# Interface edits in an antibody Fv against a DUF3791 domain-containing protein

Target, a DUF3791 domain-containing protein from Bacteroides (possibly one domain of a longer protein): MNNQKTNLQMPDVNELNFTIALISEFSKRFNLGQKQAFNYINRFKGMQFLRNHYQSLHTQSFDDAIDDILTVCQHNGGKLK

Starting binder, an antibody Fv (H: heavy chain, L: light chain, each numbered sequentially): VH: QVQLQESGPGLVKPSETLSLTCAVSGYSSLFDYILGWIRQPPGKGLEWIGSIYQIGFTSYNPSLKSRVTISVDTSKNQFSLKLSSVTAADTAVYYCAGGLAYQLYFDNWGQGTLVTVSS VL: QSVLTQPPSVSAAPGQKVTISCSGSSSNIVGDYFSWYQQLPGTAPKRLIYDNNKRSSGIPDRFSGSKSGTSATLGITGLQTGDEADYYCGTIGIDLEAVFGGGTKLEIK

The predicted pose of the binder on its target:
């Protein structure tokens, strides 16, 4: 078995595009800057949840995916409602 | 396992561009990691220069923002710093650093490289 | 000038304890989560504490962190001569701008 070097990789293009769009829609919904929305989602484990559940999340509407993300963030200390 | 190492010229003339690269190993995806540059003038404290966060967001120190570019070359496992129009005030040890994207700060640091700005 | 203010130095004898403060000026600029870094002479910084009070892997429990409002505190008990170093607090604000405190030199007498 060969030891492969781990290279820096960009995320899959579809997952990246979904993530950017979700952050933009989250930003609009909560009237935040895009960096602020990203920071909130990331800080309260929402980005980890998105990464781990991309396959199911990307089949939902953005509103439903954001509701799931918001619930995760709230459980981890986030204050947005 | 995760290793970061800075490289670049140790001497830069005033008004020129400081250019450094950081070789990165042990990371699997930029989606899971953040990468940044931090400097430390001799005898002084740490100063954050800028970061690339997951999904490609970049942030720069406002005091340096007009002079700084950070970029990534995934084919070479490197990310770079360019700081234009340098002066003696830019003399410092420059560190590259990385961390897990879901944590708030940098976990792995390069050894640092001294860059002197002098004629 | 730093958004995060630390004392320039603290000192104590081996076996004693110290605390190092990190005072922030505004919650909108200073984030809610602090990290602490140790920089031994001639070396790169090493993260000791993240998320205010969580120790990095391999950091002994004599290092502790806490937060109150926009201020953070690093505690070190059972001081050893190898603890002589510079200590920095750090945070990432809501706009993804990182900031470090000015640093505190710990001297062990």
């Amino acid at each position: 078995m060969n030891n492969q070097k781990t290279n820096l990789q960009m995320p899959d293009v579809n997952e990246l595009n979904f993530t950017i769009a979700l952050i933009s829609e989250f930003s609009k919904r909560f009237n935040l800057g895009q960096k602020q929305a990203f920071n909130y989602i990331n800080r309260f484990k929402g980005m980890q949840f998105l990464r781990n559940h991309y396959q199911s999340l990307h089949t939902q509407s953005f509103d439903d995916a954001i509701d799931d993300i918001l619930t995760v963030c709230q459980h981890n200390g986030g204050k947005l409602k | 396992q995760v290793q970061l190492q800075e490289s670049g010229p140790g001497l830069v003339k005033p008004s020129e561009t400081l250019s450094l690269t950081c070789a990165v190993s042990g990371y699997s995806s930029l989606f899971d990691y953040i990468l940044g540059w931090i400097r430390q003038p001799p005898g002084k404290g740490l100063e954050w220069i800028g970061s690339i966060y997951q999904i490609g967001f970049t942030s720069y120190n406002p005091s340096l923002k007009s002079r700084v570019t950070i970029s990534v070359d995934t084919s070479k496992n490197q990310f770079s710093l360019k700081l234009s129009s340098v002066t003696a005030a830019d003399t410092a040890v420059y560190y590259c650093a990385g961390g897990l994207a879901y944590q708030l700060y940098f976990d792995n640091w390069g050894q640092g490289t001294l860059v002197t700005v002098s004629s | 000038q730093s958004v995060l203010t630390q004392p320039p130095s603290v000192s104590a004898a081996p076996g004693q304890k110290v605390t190092i403060s990190c005072s922030g000026s505004s919650s909108n600029i200073v984030g809610d989560y602090f990290s602490w870094y140790q920089q031994l002479p001639g070396t790169a910084p090493k993260r000791l504490i993240y998320d205010n009070n969580k120790r990095s892997s391999g950091i002994p429990d004599r290092f502790s962190g806490s937060k109150s409002g926009t201020s953070a505190t690093l505690g070190i008990t059972g001081l050893q001569t190898g603890d002589e170093a510079d200590y920095y607090c750090g945070t990432i604000g809501i706009d993804l701008e990182a900031v470090f405190g000015g640093g505190t030199k710990l001297e062990i007498k």

All structures and outcomes here are computed: a structure prediction model's scoring of the interface, not an assay, decides how each edit fares.

## CDR-L3 and the heavy-chain loops around it

In trial 1, grafting H:Y53R/L:L96W onto the template (the best design so far, here the starting one) is predicted to loosen its grip on the target by a wide margin. In the template, H:Y53 in CDR-H2 lies against target F38, while L:L96 in CDR-L3 contacts target K35, F38 and N39. The edited binder has no trustworthy predicted pose, so its new contacts cannot be read. A plausible reason is that arginine gives up an aromatic ring at F38 while tryptophan is much bulkier than leucine, but the two effects are not separated. The template stands.

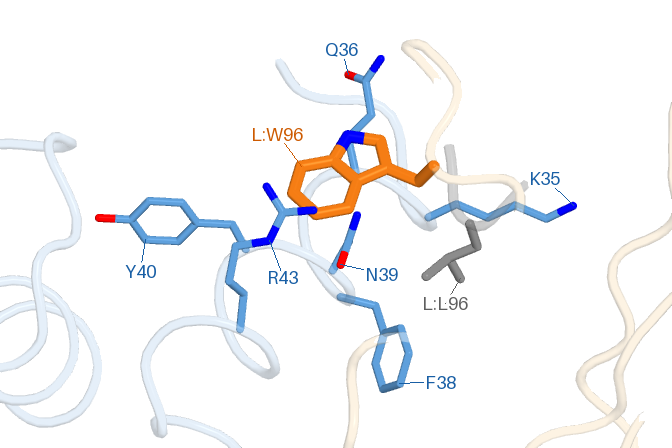
L:L96W laid onto the earlier pose, with the old side chain gray, the new one orange and target K35, Q36, F38, N39, Y40 and R43 blue. The close-ups each come from a single predicted structure, whose polar contacts are dashed; a bond that most other predictions lack is treated as absent in the text.

In trial 2, modeling suggests that, upon H:F31L/L:G93R/L:L96V, the binder loses much of its affinity for the target. H:F31 in CDR-H1 starts out against target P11, M47 and R51, L:G93 offers a backbone hydrogen bond to N39, and L:L96 covers K35, F38 and N39. Again no reliable pose emerges. Replacing glycine with long, charged arginine may crowd CDR-L3, though three edits arrive together and none can be singled out. The template is unchanged.

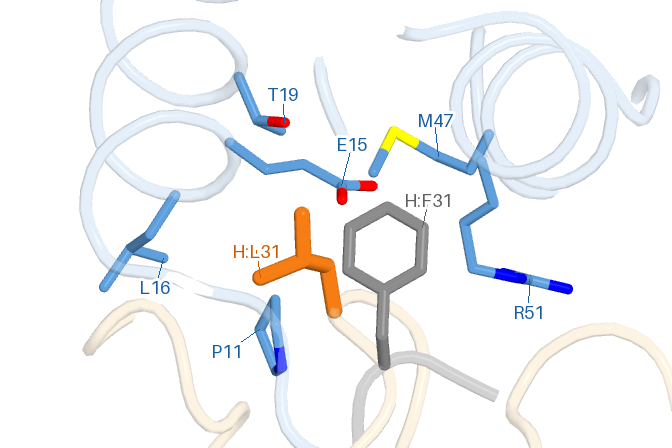
H:F31L, with target P11, E15, L16, T19, M47 and R51.

In trial 3, looking at L:L96D alone, the predicted binding verdict is unfavorable. The leucine's contacts with target K35, F38 and N39 give way to a salt bridge between L:D96 and target R43. The pose shifts: H:F31 now meets T19 and L50, and H:Y102 gains a backbone hydrogen bond to N42, but H:L30 loses its backbone pairing with Q9 and H:Q54 loses both F38 and N42. The likely lesson is that a charged side chain cannot replace a greasy one beside F38, even with a new salt bridge. The edit is dropped.

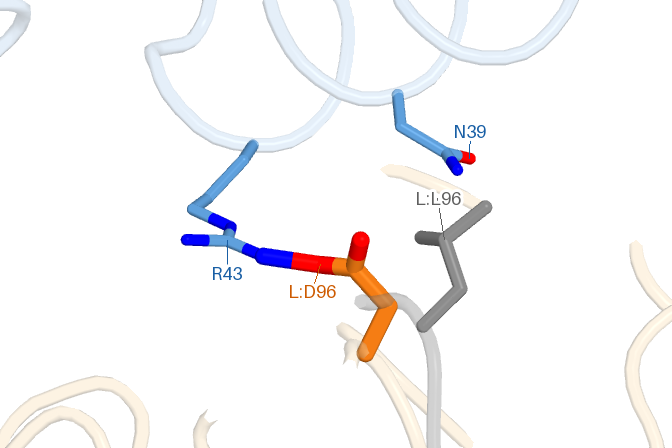
L:L96D, with the old binder laid onto the new pose and target N39 and R43 shown.

In trial 4, grafting H:F31T/H:S59R/H:L104Y onto the template is predicted to loosen its grip on the target severely. H:F31 sits on P11, M47 and R51; H:S59 in CDR-H2 hydrogen-bonds to target K35; H:L104 in CDR-H3 makes only slight contact with R43. No dependable pose is predicted for the variant. Arginine at H:59 would put a second positive charge near K35, a probable liability, but its share of the loss is unknown. The template carries on.

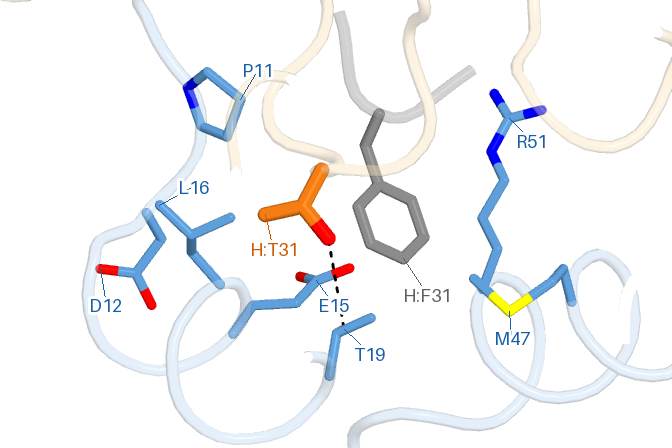
H:F31T, with target P11, D12, E15, L16, T19, M47 and R51.

## CDR-H2, CDR-L1 and the CDR-L3 loop

In trial 5, modeling suggests that, upon H:L30I/H:Q54E, the binder loses affinity for the target. H:L30 in CDR-H1 pairs backbone to backbone with target Q9, and H:I30 keeps only a faint contact there. H:Q54 in CDR-H2 touches F38 and hydrogen-bonds to N42; H:E54 touches F38 and M47 instead, and H:Y102 lets go of M47. A negative charge probably sits poorly beside these two nonpolar side chains, although H:L30I may contribute. Neither edit is kept.

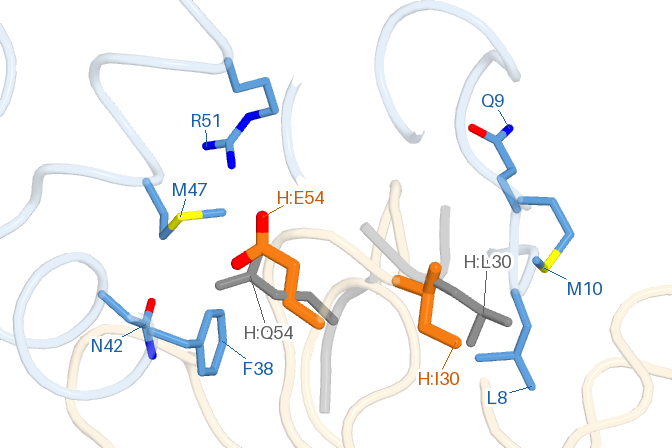
H:L30I/H:Q54E, with target L8, Q9, M10, F38, N42, M47 and R51.

In trial 6, looking at L:Y33F/L:L96G, the predicted binding verdict is unfavorable. L:Y33 in CDR-L1 rests on target R43, whereas L:F33 moves to K45 and N76. L:G96 retains little more than a brush with N39. New light-chain contacts form, a backbone hydrogen bond from L:V30 to R43 and a salt bridge from L:D51 to K45, while H:I55 loses T19, H:S59 loses K35 and H:T74 loses L8. Glycine has no side chain to cover F38, which likely hurts, but the edits are not tested apart. The template remains.

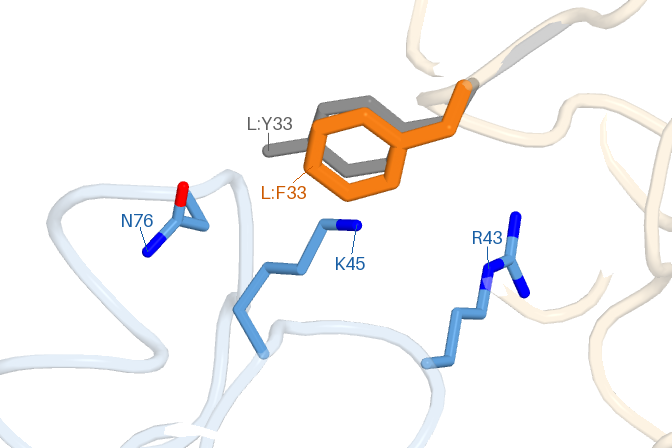
L:Y33F, with the old binder laid onto the new pose and target R43, K45 and N76 shown.

In trial 7, grafting H:Y102W/L:L96W onto the template is predicted to loosen its grip on the target by a large amount. H:Y102 in CDR-H3 lies over target M47 and Q48, and L:L96 fills the space by K35, F38 and N39. The model finds no convincing pose for the pair. Both replacements are larger aromatics, so overcrowding is a reasonable guess, without saying which one matters more. The template is retained.

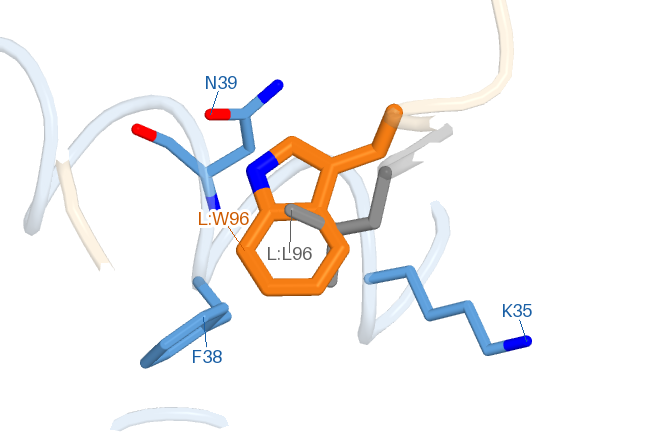
L:L96W laid onto the earlier pose, with target K35, F38 and N39.

In trial 8, modeling suggests that, upon L:I92P, the binder loses affinity for the target. Position L:92 in CDR-L3 has no steady target contact before or after, so the effect must be indirect. L:D32 gains a salt bridge with R43, L:Y33 reaches K45 and L:G93 forms a backbone hydrogen bond to R43, yet H:I55 loses T19, H:S59 loses K35 and H:T74 loses L8. Proline's rigidity probably reshapes the loop. The isoleucine stays.

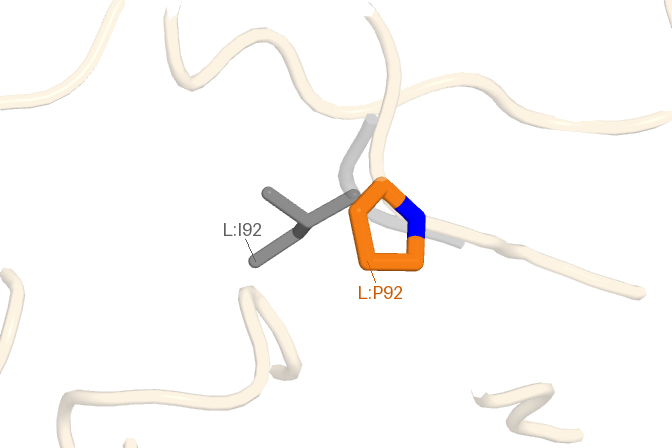
L:I92P, with the old binder laid onto the new pose and no target residue close enough to be drawn.

## CDR-H1 and its neighbors

In trial 9, looking at H:F31L/H:D32G, the predicted binding verdict is strongly unfavorable. H:D32 forms a salt bridge with target R51, and H:G32 leaves only weak contact with M10, P11 and R51. H:L31 touches L16 rather than P11, M47 and R51. The pose shifts, bringing H:Y33 to M10, H:I55 to I20 and H:L100 to L8, but H:L30 loses its backbone bond with Q9 and H:Q54 loses F38 and N42. Removing the acid opposite R51 is the likelier cause, though the edits are not isolated. The template keeps both original residues.

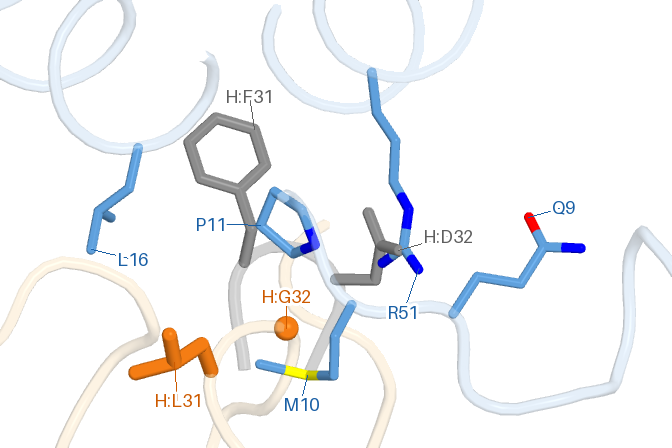
H:F31L/H:D32G, with the old binder laid onto the new pose and target Q9, M10, P11, L16 and R51 shown.

In trial 10, grafting H:G26Y/H:F31K/L:I94V onto the template is predicted to loosen its grip on the target. H:Y26 gains backbone hydrogen bonds with target T6, where H:G26 had little contact. L:V94 keeps what L:I94 had, contact with Q36 and a backbone hydrogen bond to N39. H:K31, however, trades P11 and M47 for Q9 while staying near R51, and H:S59 loses K35 as H:Y102 loses M47 and Q48. Lysine beside R51 sets like charges together, a probable but unisolated cost. The template holds.

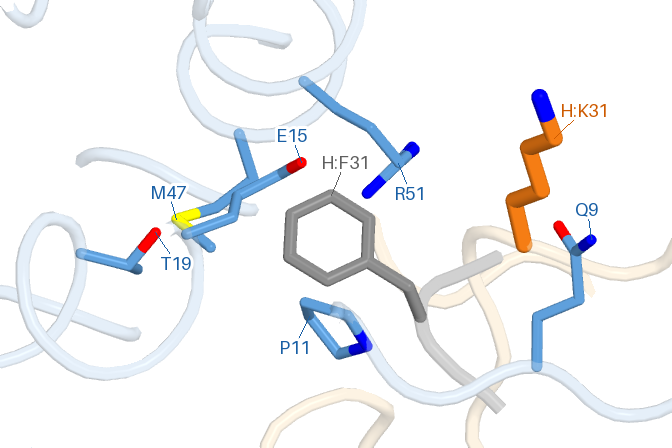
H:F31K, with target Q9, P11, E15, T19, M47 and R51.

In trial 11, modeling suggests that, upon H:Y27S/L:I94L/L:L96Q, the binder loses a great deal of affinity for the target. H:Y27 in CDR-H1 covers target L8, and H:S27 has no steady contact. L:L94 moves from Q36 and N39 to R43, and L:Q96 keeps only N39. As the pose shifts, L:D32 and L:D51 gain salt bridges with R43 and K45, but H:Q54 loses F38 and N42 and H:I55 loses T19. Losing nonpolar cover over L8 and F38 may explain this, with the blame shared among three edits. None is adopted.

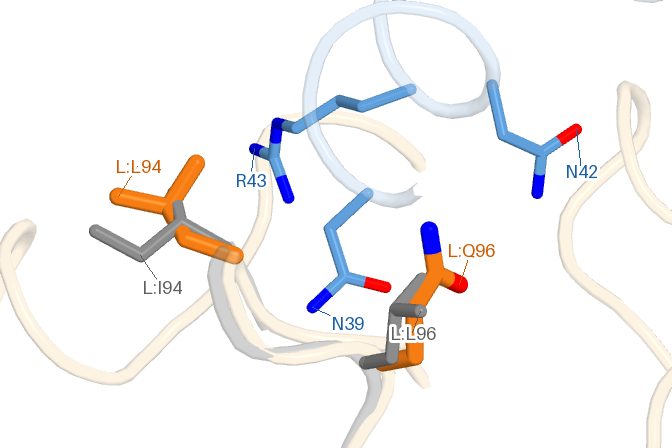
L:L96Q/L:I94L, with the old binder laid onto the new pose and target N39, N42 and R43 shown.

In trial 12, looking at H:Y53K/L:Y33L, the predicted binding verdict is markedly unfavorable. The template places H:Y53 against target F38 and L:Y33 against R43. The variant's predicted pose is too uncertain to interpret. Both edits remove an aromatic ring, a plausible common weakness, but their contributions cannot be divided. The two tyrosines stay.

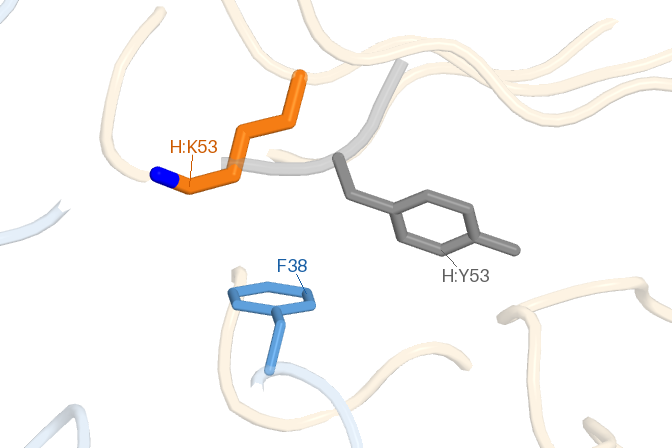
H:Y53K laid onto the earlier pose, with target F38.

In trial 13, grafting H:F31L/H:G56I onto the template is predicted to improve its grip on the target. H:L31 touches P11, E15 and R51, giving up M47. H:G56 in CDR-H2 has no steady contact, whereas H:I56 reaches I20 and I23. H:L30 also gains Q9, and H:I55 turns from T19 and F38 toward M10 and P11, while H:Y102 loses M47. The added nonpolar side chain among isoleucines probably helps, though the pair is not split. Both edits are carried forward in a new template.

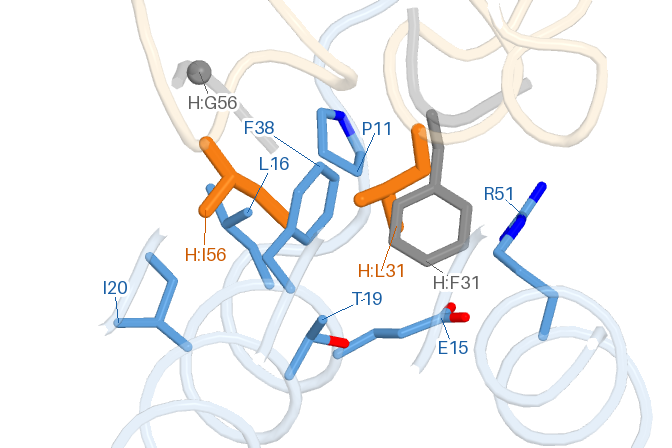
H:F31L/H:G56I, with target P11, E15, L16, T19, I20, F38 and R51.

In trial 14, modeling suggests that, upon H:Y27W, the binder loses affinity for the target. H:Y27 rests on target L8, but H:W27 makes only marginal contact with N7 and L8. H:L30 picks up L8, while framework residue H:N77 loses its hydrogen bond to N7. Tryptophan's extra bulk is a likely reason. The template keeps tyrosine.

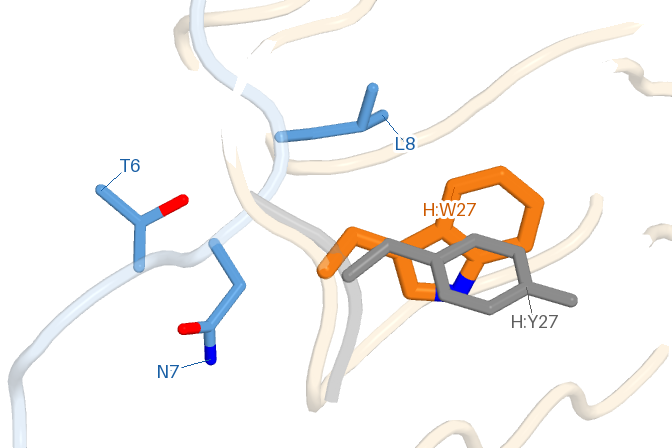
H:Y27W, with target T6, N7 and L8.

## CDR-H3, CDR-L1 and the adjoining loops

In trial 15, looking at H:Y102E/H:L104I/L:V30I, the predicted binding verdict is neutral. H:Y102 contacts target Q48 in this template, and H:E102 has only slight contact with K45 and Q48. H:I104 stays on R43 as H:L104 did, and L:I30 keeps N39 and Y40 while adding R43. The small nonpolar swaps preserve their contacts, which fits a flat result, though opposing effects could be hidden. The template is not replaced.

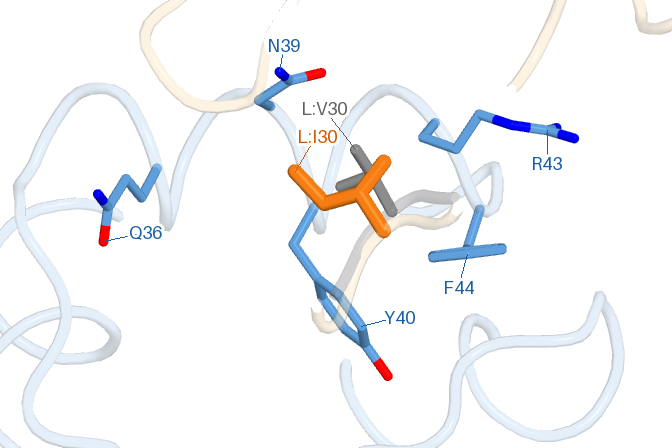
L:V30I, with target Q36, N39, Y40, R43 and F44.

In trial 16, grafting H:Q54S/H:L104Q/L:V30A onto the template is predicted to improve its grip on the target. H:S54 keeps F38 but loses the hydrogen bond to N42. H:Q104 still touches R43 and adds hydrogen bonds to N39 and R43, while L:A30 exchanges Y40 for R43 and keeps N39. H:I56 swaps I23 for L16, and H:Y102 gains a backbone hydrogen bond to N42. Polar glutamine probably suits polar N39 and R43, but no single edit earns the credit. All three join the template.

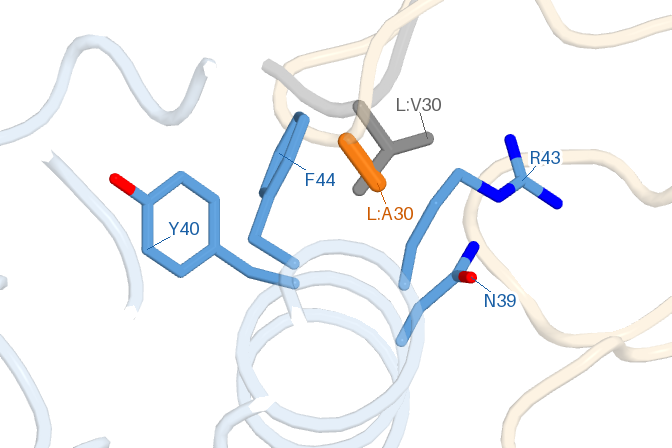
L:V30A, with target N39, Y40, R43 and F44.

In trial 17, modeling suggests that, upon H:S28T, the binder retains its affinity for the target. Both residues pair backbone to backbone with target Q9, and threonine adds contact with T6. The extra methyl group apparently brings little. Serine remains.

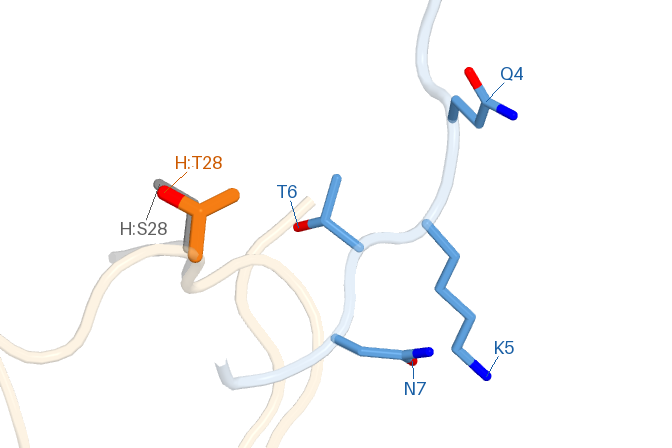
H:S28T, with target Q4, K5, T6 and N7.

In trial 18, looking at H:A101V, the predicted binding verdict is favorable. H:V101 in CDR-H3 keeps the backbone hydrogen bond to target N42 that H:A101 makes. Elsewhere H:S29 gains a hydrogen bond to R51 and H:Y102 regains M47, losing its own backbone bond to N42. The edit stands alone, so the gain is its own, but these contacts do not clearly explain it. Valine is carried forward.

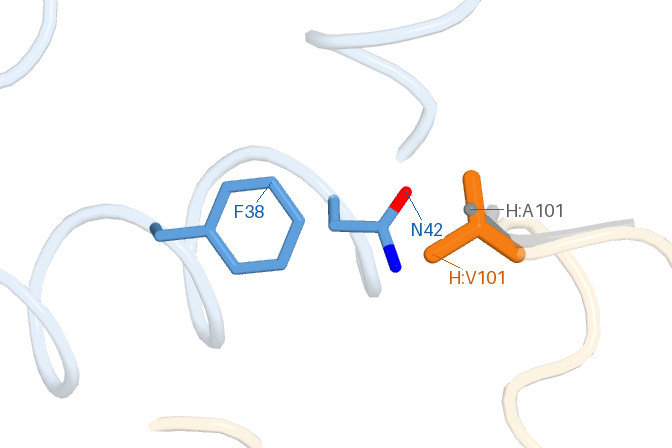
H:A101V, with target F38 and N42.

## The final design

The binder from trial 18 is the overall best, predicted to be far better than the start and with a confident modelled interface. It carries H:F31L/H:Q54S/H:G56I/H:A101V/H:L104Q/L:V30A. Whether it binds in reality is unknown.

Final binder: VH: QVQLQESGPGLVKPSETLSLTCAVSGYSSLLDYILGWIRQPPGKGLEWIGSIYSIIFTSYNPSLKSRVTISVDTSKNQFSLKLSSVTAADTAVYYCAGGLVYQQYFDNWGQGTLVTVSS VL: QSVLTQPPSVSAAPGQKVTISCSGSSSNIAGDYFSWYQQLPGTAPKRLIYDNNKRSSGIPDRFSGSKSGTSATLGITGLQTGDEADYYCGTIGIDLEAVFGGGTKLEIK

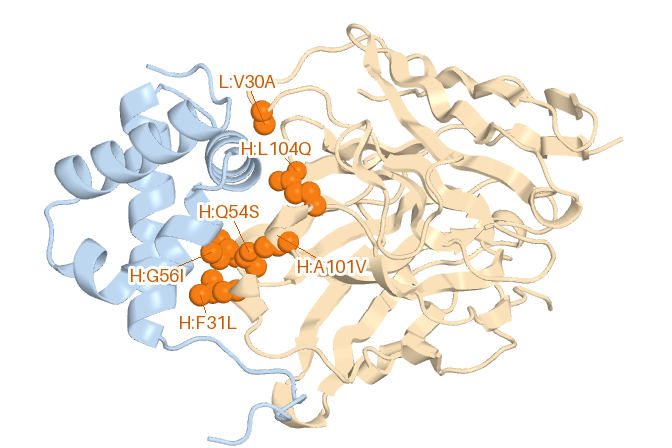
The whole final complex, with the target pale blue, the binder pale orange and the side chains that differ from the start as orange spheres.

## What this target wants from a binder

The predictions favor nonpolar cover around target F38. L:L96 looks best left as leucine: aspartate alone is worse there, and tryptophan, valine, glycine and glutamine appear only in losing combinations. H:Y53 likewise favors its aromatic ring over arginine or lysine, with the doubt that neither was tried alone. At H:54, small serine is tolerated in a winning set, while glutamate sits in a losing one.

Along target L16, T19 and I20, isoleucine at H:56 is favored. Leucine at H:31 belongs to the same gain, yet it also appears in two losing sets, so its benefit depends on company. Threonine and lysine there occur only in losses.

Near target R51, an acid at H:32 looks valuable. Near L8, H:27 favors tyrosine: tryptophan alone is worse, and serine falls within a losing set. By N39 and R43, glutamine at H:104 and alanine at L:30 are promising but unproven individually, and valine at H:101 is favored on its own evidence.

What to avoid, as far as the predictions go, is charge beside F38, added positive charge near K35 or R51, oversized aromatics in filled spaces, and proline at L:92. H:F57 on F38, H:T58 on K35 and H:N77 on N7 and L8 persist in the final model, but they were never edited, so their importance remains an inference.